# Stepwise changes to a nanobody against a Pseudomonas DNA repair protein

The target is a DNA repair protein from Pseudomonas, or possibly one domain of it.

Target sequence: MNIENRYTAAREKFFAENPRALTQIESVKPAVIEACGVTVDEYREQQRLVIFAEAARSRGLEIDEFVIRLLAESPEQANEWRLDQHRKIAAALGIDWDEYKQLNRIAG

Starting nanobody, numbered sequentially: QLQLVESGGGLVQAGGSMRLSCAASGSISGYLMGWHRQAPGKQRELVAAILDGGTYYDDSVKGRFTISRDNTKNTVYLQMNSLKVEDTAVYYCARFLGALGDDDYWGQGTQVTVSS

A model of the two together, with the target as the first chain:
């Protein structure tokens, strides 16, 4: 599962487990939303993203780690996904993977 | 968890002006923020709302009230001009949505009394 699909799946799982937040997003009258210059669909999507980010922050978590904790079915899968993220960071920075692992104290 | 503290209320003569402030203990960026009011014996009603750069006003206050925000100070303002006796109410700030369990948080409110 690529990273964007994991983010989407994590948000869907979060709101499935927290349905009151969806109800409250949907309780704002369309006329109020439209007066603010956005469509109802844009508002609702924006609020889902803002609330998801706040949920991570309130737990002291980076968004990527929050996604992993929501979706991973085992400690092994969680670690695999963390390593995948590190590989992407190392590649973006142009750092050799073995050197990156040493610098970041990564064993697995 | 989020705390909202309203201030700036008081007694003012009809035709006067007043500015209310709402200080938030955390980020308000990206959220719909609003001012509500509750007059004695009436239901709480939405007066004004702000999302990013867009605003909403109840018809009873259009042209007289201006909502604004300063995200660097986590503060929302309500500038009230040409006040009328019927604007007398307790004014409440709200962040429309928050983390789970906090999305309906209201402060203690600030009393605005407009005398004739």
């Amino acid at each position: 599962m690529n990273i964007e699909n994991r983010y989407t799946a994590a948000r869907e799982k979060f709101f499935a487990e927290n349905p009151r937040a969806l109800t409250q997003i949907e309780s704002v009258k369309p006329a109020v939303i439209e007066a603010c210059g956005v469509t109802v669909d844009e508002y609702r999507e924006q609020q889902r993203l803002v609330i998801f980010a706040e949920a991570a922050r309130s737990r002291g978590l980076e968004i990527d780690e929050f996604v992993i904790r929501l979706l991973a079915e085992s400690p092994e899968q969680a670690n695999e996904w963390r390593l995948d993220q590190h590989r992407k960071i190392a590649a973006a920075l142009g750092i050799d993977w073995d050197e990156y692992k040493q610098l970041n104290r990564i064993a697995g | 968890q989020l705390q909202l503290v309203e201030s700036g209320g008081g007694l003012v003569q009809a035709g006067g002006s007043m500015r209310l402030s709402c200080a938030a203990s955390g980020s308000i960026s990206g959220y719909l923020m609003g001012w509500h009011r509750q007059a004695p014996g009436k239901q709480r009603e939405l007066v004004a709302a702000i999302l990013d750069g867009g605003t909403y006003y109840d018809d009873s206050v259009k042209g007289r009230f201006t909502i604004s925000r300063d995200n660097t100070k986590n503060t929302v303002y309500l500038q009230m001009n040409s006040l009328k006796v019927e604007d007398t109410a307790v004014y409440y700030c709200a962040r429309f949505l928050g983390a789970l369990g906090d999305d309906d948080y209201w402060g203690q409110g600030t009393q605005v009394t407009v005398s004739s």

All structures and binding effects described here are computed, and none is measured.

## A49V, D52T and F96W

The predicted binding verdict on A49V, D52T and F96W is much worse than the starting design, the initial reference. In that design, binder A49 grazes target V32 and C36, binder D52 hydrogen-bonds to target Q46, and binder F96 rests on target V28. The candidate cannot be placed reliably, so crowding by the larger valine or tryptophan is only a possibility.

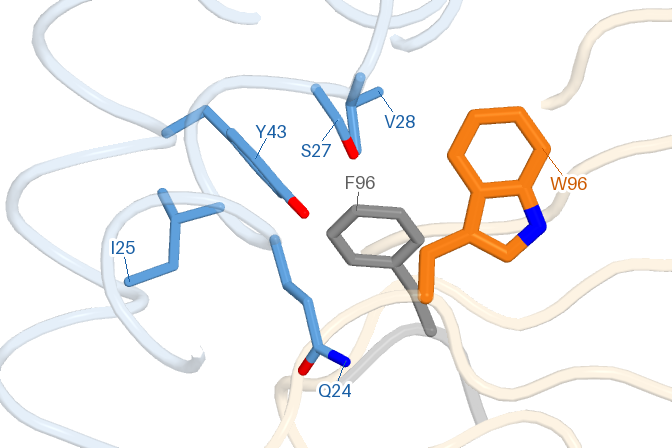
F96W near target V28 and Y43, with the old side chain gray, the new one orange and target residues blue. In every panel, a dashed line is a polar contact in that particular model; the discussion ignores those that don't recur across predictions.

## D52N and F96I

The D52N and F96I candidate's predicted engagement with the target remains about steady, and the reference stands. Asparagine gives up the hydrogen bond to target Q46, isoleucine only brushes target V28 and Y43, and binder L97 loses its packing against target Q24. A new salt bridge between binder R95 and target E54 may offset these losses.

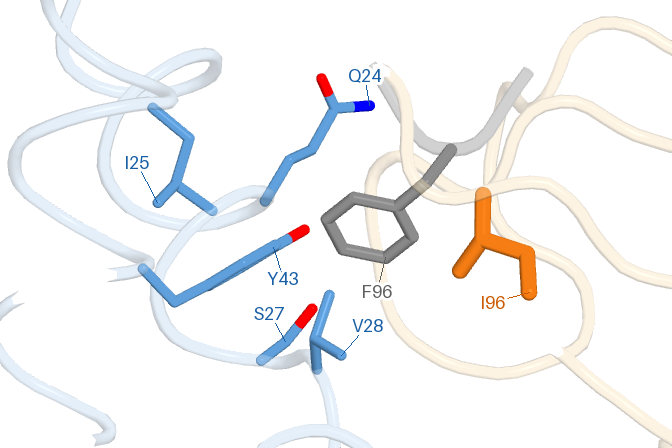
F96I beside target I25, V28 and Y43.

## G54A and L97V

If G54A and L97V are engineered into the binder, the target is expected to find it a far looser partner. In the reference, binder G54 lies just against target C36, while binder L97 nestles among target Q24, I25, Q47 and I51. No dependable complex emerges. Alanine might strain the CDR2 turn, or the shorter valine might lose leucine's reach.

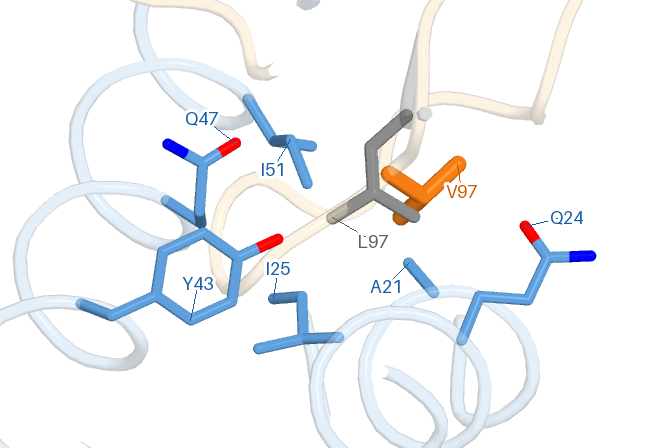
L97V laid onto the reference pose, among target Q24, I25, Q47 and I51.

## Y31Q, L51Y, F96I and A99G

Modelled binding after Y31Q, L51Y, F96I and A99G is far worse than that of the reference. Beforehand, binder Y31 covers target V50, binder L51 meets target C36 and Y43, and binder F96 meets target V28, while binder A99 has no lasting partner. The new arrangement is uncertain. Since F96I is tolerated alongside D52N, suspicion falls on the other changes or their combination.

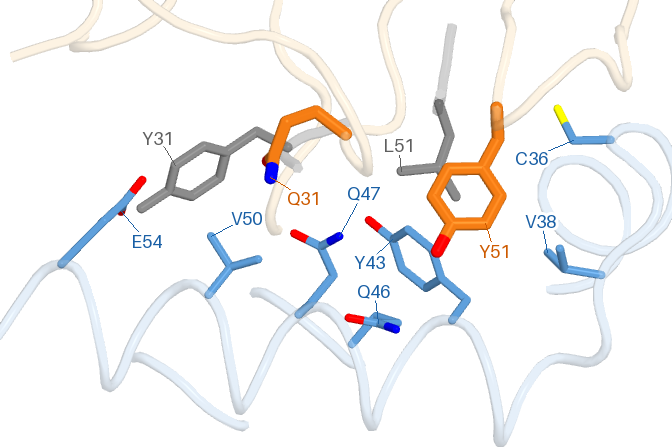
L51Y and Y31Q with target C36, Y43, V50 and E54.

## G54M, D103N and D104L

On this prediction, G54M, D103N and D104L would make binding much weaker. They add bulk beside target C36 and remove two negative charges from CDR3, where binder D104 hydrogen-bonds to target Q24 and binder D103 has no stable contact. Without a trustworthy structure, these effects cannot be separated.

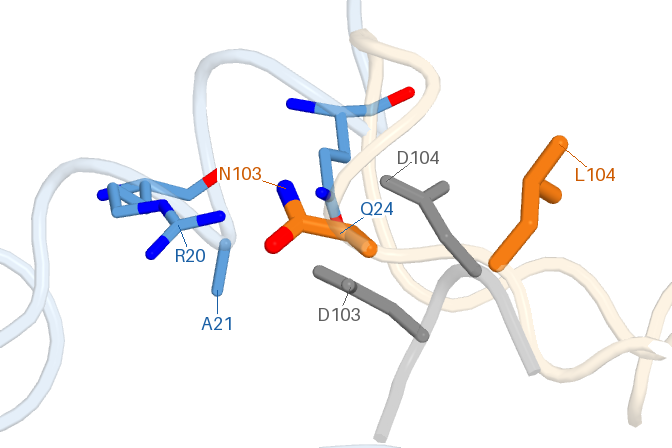
D103N and D104L overlaid on the reference pose near target R20, A21 and Q24.

## Y31R, G98W and L100Y

For Y31R, G98W and L100Y, the computed verdict is worsened binding. Arginine keeps tyrosine's contact with target V50, adding a hydrogen bond to target Q47 and a salt bridge to target E54. Tryptophan, unlike glycine, lies against target Q24, while binder L97 loses that contact. Binder Y100 retains target F14 and hydrogen-bonds to target R59. These mostly richer contacts do not explain the decline.

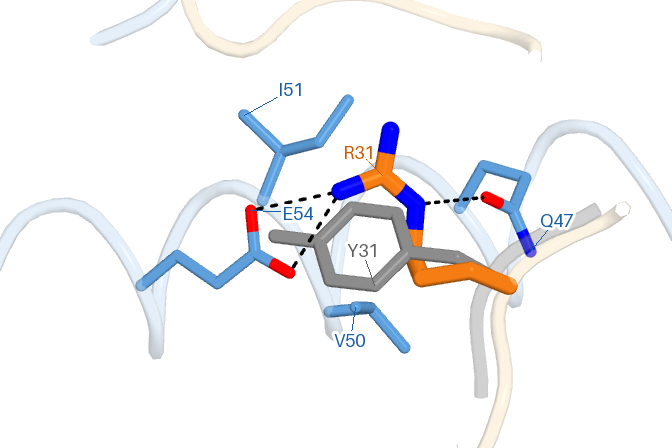
Y31R beside target Q47, V50, I51 and E54.

## D52N, F96I and D104S

With D52N, F96I and D104S, engagement is predicted to stay roughly level, leaving the reference in place. The hydrogen bonds to target Q46 and Q24 disappear, isoleucine maintains contact with target V28, and binder R95 again pairs with target E54. Only D104S distinguishes this from the earlier D52N and F96I candidate, so the bond from binder D104 appears dispensable.

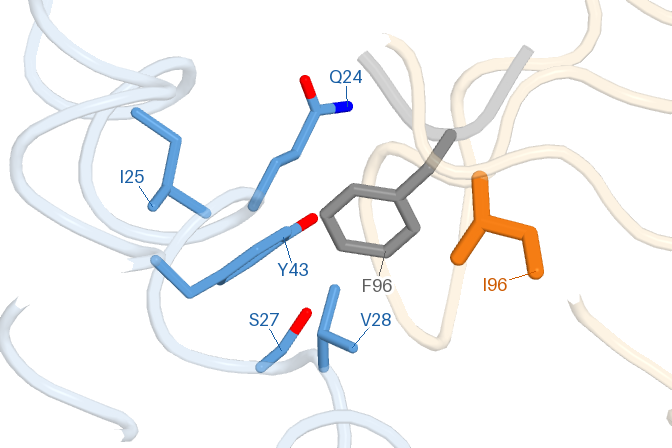
F96I with target Q24, S27, V28 and Y43.

## D52T, G54R and D103N

A binder carrying D52T, G54R and D103N is expected to be a much looser partner. It replaces the aspartate bonded to target Q46, puts a long, charged side chain near target C36, and neutralizes the unengaged binder D103. No reliable complex results, as with every candidate so far that replaces binder G54, which suggests a need for glycine there.

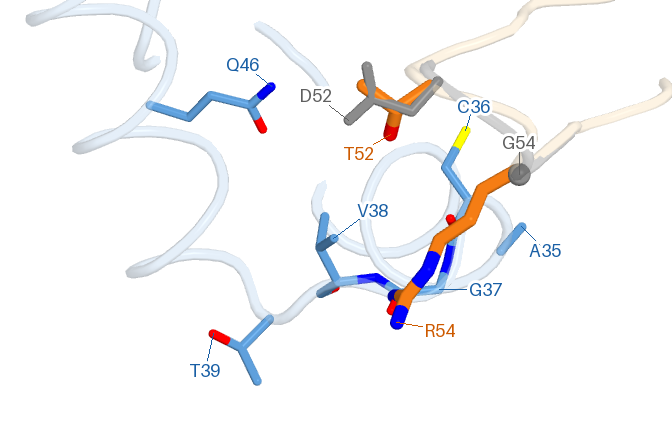
G54R and D52T superimposed on the reference pose near target C36, V38 and Q46.

## L51Y, T55A, F96I and D102E

Predicted binding after L51Y, T55A, F96I and D102E is better than that of the reference, and all four changes carry forward. Binder Y51 keeps leucine's contacts with target C36 and Y43 and extends to target V38, so its broad ring plausibly covers this hydrophobic patch better. Binder A55, like threonine, skims target A35 and C36. Binder I96 touches target V28 more lightly than phenylalanine, and the longer binder E102 just reaches target Q24.

Elsewhere, binder R95 gains the salt bridge to target E54, while binder D52 loses its bond to target Q46 and binder L97 its packing against target Q24. No single change can claim the gain.

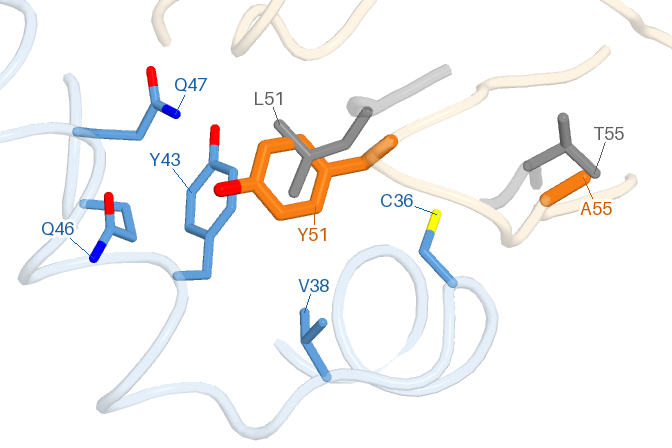
L51Y and T55A with target C36, V38 and Y43.

## G54F, L97H and G98I

By this calculation, G54F, L97H and G98I would leave binding far weaker. The replaced residues make only glancing contacts in the new reference: binder G54 with target C36, and binder L97 and G98 around target Q24 and V28. The candidate finds no convincing placement, perhaps because the glycines provide clearance or backbone shapes that bulky residues cannot.

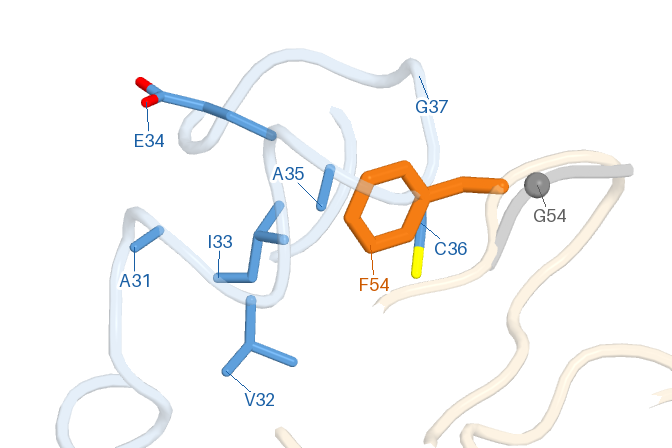
G54F laid onto the reference pose beside target A35, C36 and G37.

## G30L and A99G

The modelled verdict on G30L and A99G is improved binding, and this candidate becomes the reference. Binder L30 preserves the backbone hydrogen bond to target Q47 and adds a nonpolar contact with target V50. Binder G99 gives up alanine's packing against target S27 but keeps the backbone hydrogen bond, and binder D103 settles against target Q24. Better burial of target V50 is a plausible cause, though neither change is tested alone.

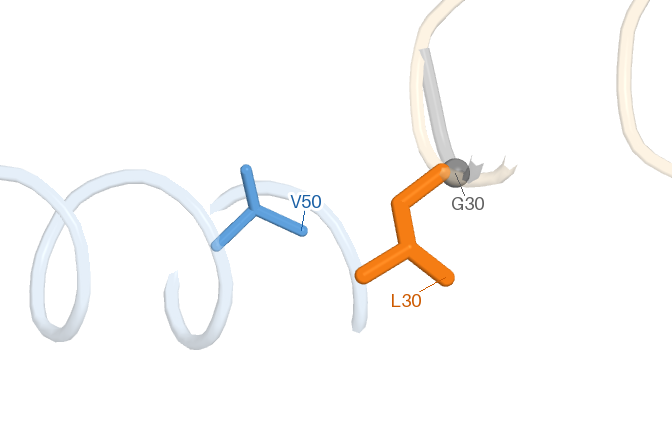
G30L next to target V50.

## A49P, G54E, A55L and R95S

Engagement is predicted to fade sharply with A49P, G54E, A55L and R95S. The small binder residues A49, G54 and A55 all sit lightly against target C36, and binder R95 supplies the salt bridge to target E54. Serine cannot form that bridge, proline may distort the strand, and the larger side chains may crowd the target, but the structure is too uncertain to tell which matters.

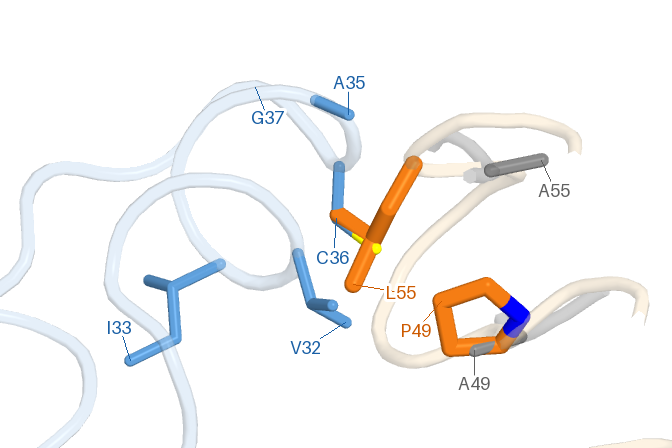
A55L and A49P overlaid on the reference pose near target V32, A35 and C36.

## Y31Q, D52G, A55T and E102D

If Y31Q, D52G, A55T and E102D are introduced, the target is predicted to find the binder a far looser partner. Glutamine retains tyrosine's hydrogen bond to target E54 but no longer covers target V50. Glycine loses aspartate's contact with target V38, and binder G99 loses its bond to target S27. Contacts at binder positions 55 and 102 are unchanged. Both Y31Q candidates fare poorly, suggesting that the aromatic ring matters.

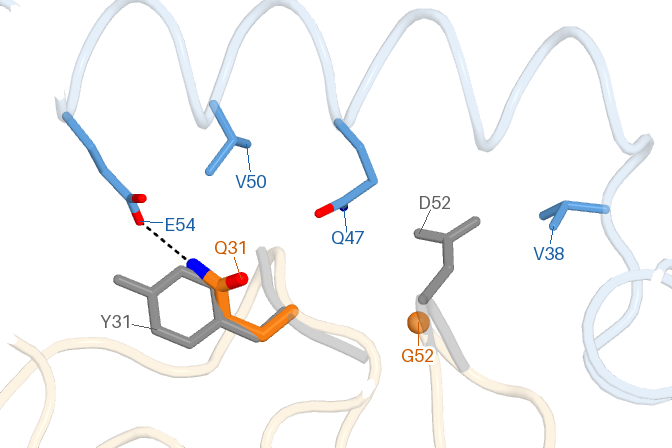
Y31Q and D52G with target V38, Q47, V50 and E54.

## D52G, L100S and D104N

Computed binding after D52G, L100S and D104N is better than that of the reference, so all three are kept. Glycine again forfeits the contact with target V38, serine grazes target Q24 where leucine has no stable partner, and binder position 104 stays unengaged. Binder D103 also loses a hydrogen bond to target Q24. The contacts do not account for the gain, but D52G now looks a less likely cause of the preceding decline.

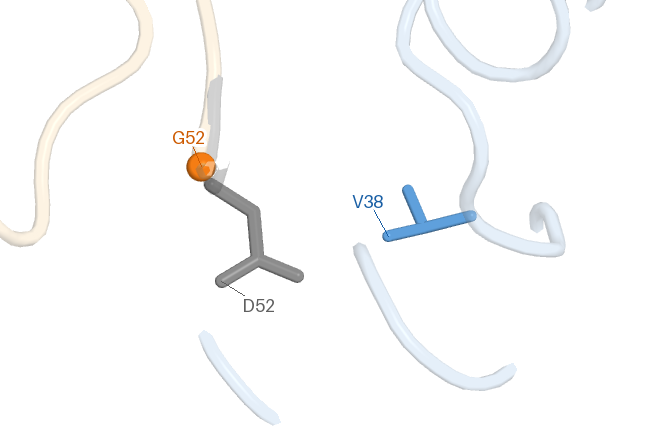
D52G beside target V38.

## L30G, Y51V, I96W and G99A

On this prediction, L30G, Y51V, I96W and G99A would weaken binding greatly. Glycine keeps the backbone bond to target Q47 but loses target V50. Valine still meets target C36 and Y43, yet lacks tyrosine's contact with target V38 and the hydrogen bonds it now makes to target Q46 and Q47. Tryptophan presses more fully on target V28, and alanine trades the bond to target S27 for contact with target E54.

The binder shifts, breaking its E102 salt bridge to target R20 and its D103 contact with target Q24. The damage therefore seems spread across all three loops.

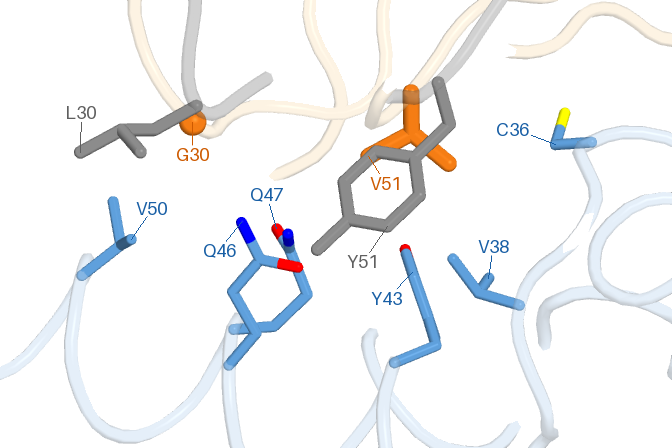
Y51V and L30G among target V38, Y43, Q46, Q47 and V50.

## Y51L, I96L and G99A

For Y51L, I96L and G99A, the predicted verdict is greatly worsened binding. Binder L51 keeps only target C36 and Y43, having no hydroxyl to offer the glutamines. Binder L96 loses isoleucine's light contacts, and binder A99 again leaves target S27 for target E54. The links from binder E102 and D103 to target R20 and Q24 also break. Renewed packing of binder L97 against target Q24, I25 and Q47 apparently cannot compensate.

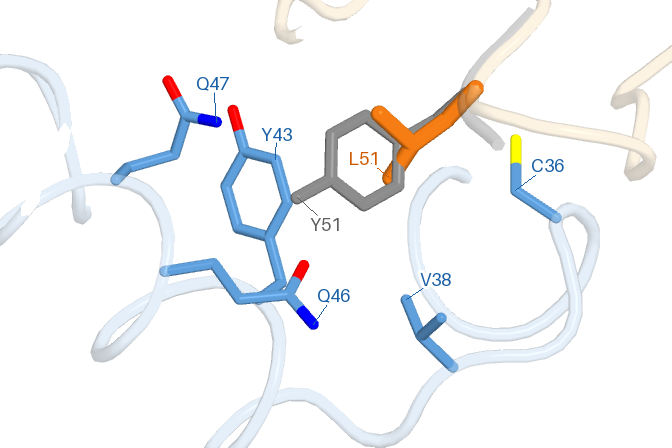
Y51L with target C36, V38, Y43, Q46 and Q47.

## L30G, Y51L and Y56N

The L30G, Y51L and Y56N candidate's modelled engagement fades markedly. Binder position 30 loses both its packing against target V50 and its bond to target Q47. Binder L51 retains the hydrophobic contacts but not the hydrogen bonds to target Q46 and Q47, while binder N56 still meets target V32 and A35. Binder L32 parts from target V28, although binder D103 regains a bond to target Q24. The losses around target Q47 and V50 offer a likely explanation, but the smaller side chain at binder position 56 may contribute.

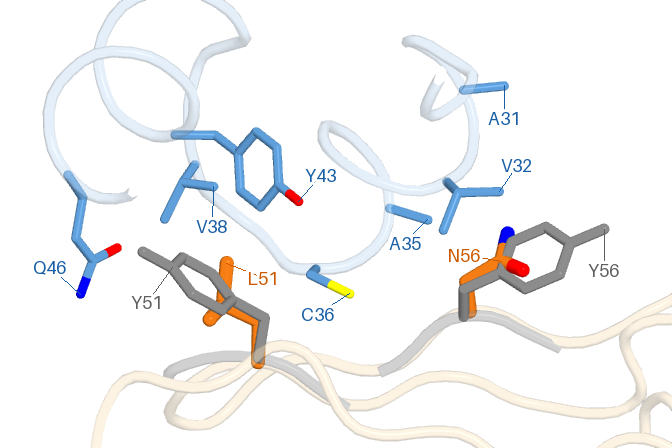
Y51L and Y56N near target V32, A35, C36, Y43 and Q46.

## The resulting design and the target's preferences

The best design overall is the reference established by D52G, L100S and D104N, which also carries G30L, L51Y, T55A, F96I, A99G and D102E. It is predicted to bind far better than the start, and its interface is modelled with confidence.

Final sequence: QLQLVESGGGLVQAGGSMRLSCAASGSISLYLMGWHRQAPGKQRELVAAIYGGGAYYDDSVKGRFTISRDNTKNTVYLQMNSLKVEDTAVYYCARILGGSGEDNYWGQGTQVTVSS

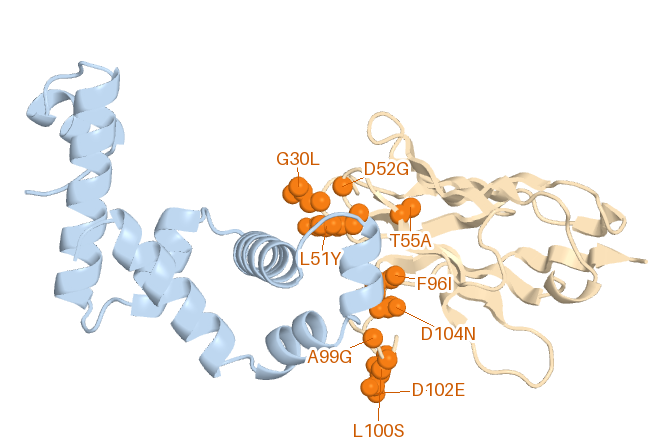
The final complex, with the target pale blue, the binder pale orange and side chains that differ from the start as orange spheres.

On this largely helical site, the predictions favor nonpolar coverage combined with hydrogen bonding. Tyrosine at binder position 51 spans target C36, V38 and Y43 while bonding to target Q46 and Q47. Binder L30 and Y31 jointly cover target V50 and bond to target Q47 and E54, respectively. Hydrophobic or aromatic side chains at binder positions 32, 46 and 56 extend the coverage over target V28, V32 and A35, although the first two are never varied.

In CDR3, the favored design has complementary charges, with binder R95 facing target E54 and binder E102 and D103 facing target R20. It also has isoleucine at position 96 and glycine at position 99, whose backbone bonds to target S27. The starting hydrogen bonds from binder D52 and D104 appear expendable.

Because the changes come in groups, these preferences remain inferences. Within that limit, the predictions favor keeping binder G54 and avoiding glutamine at binder position 31, tryptophan at 96, bulky residues at 98, and a return to glycine at 30 or an aliphatic side chain at 51.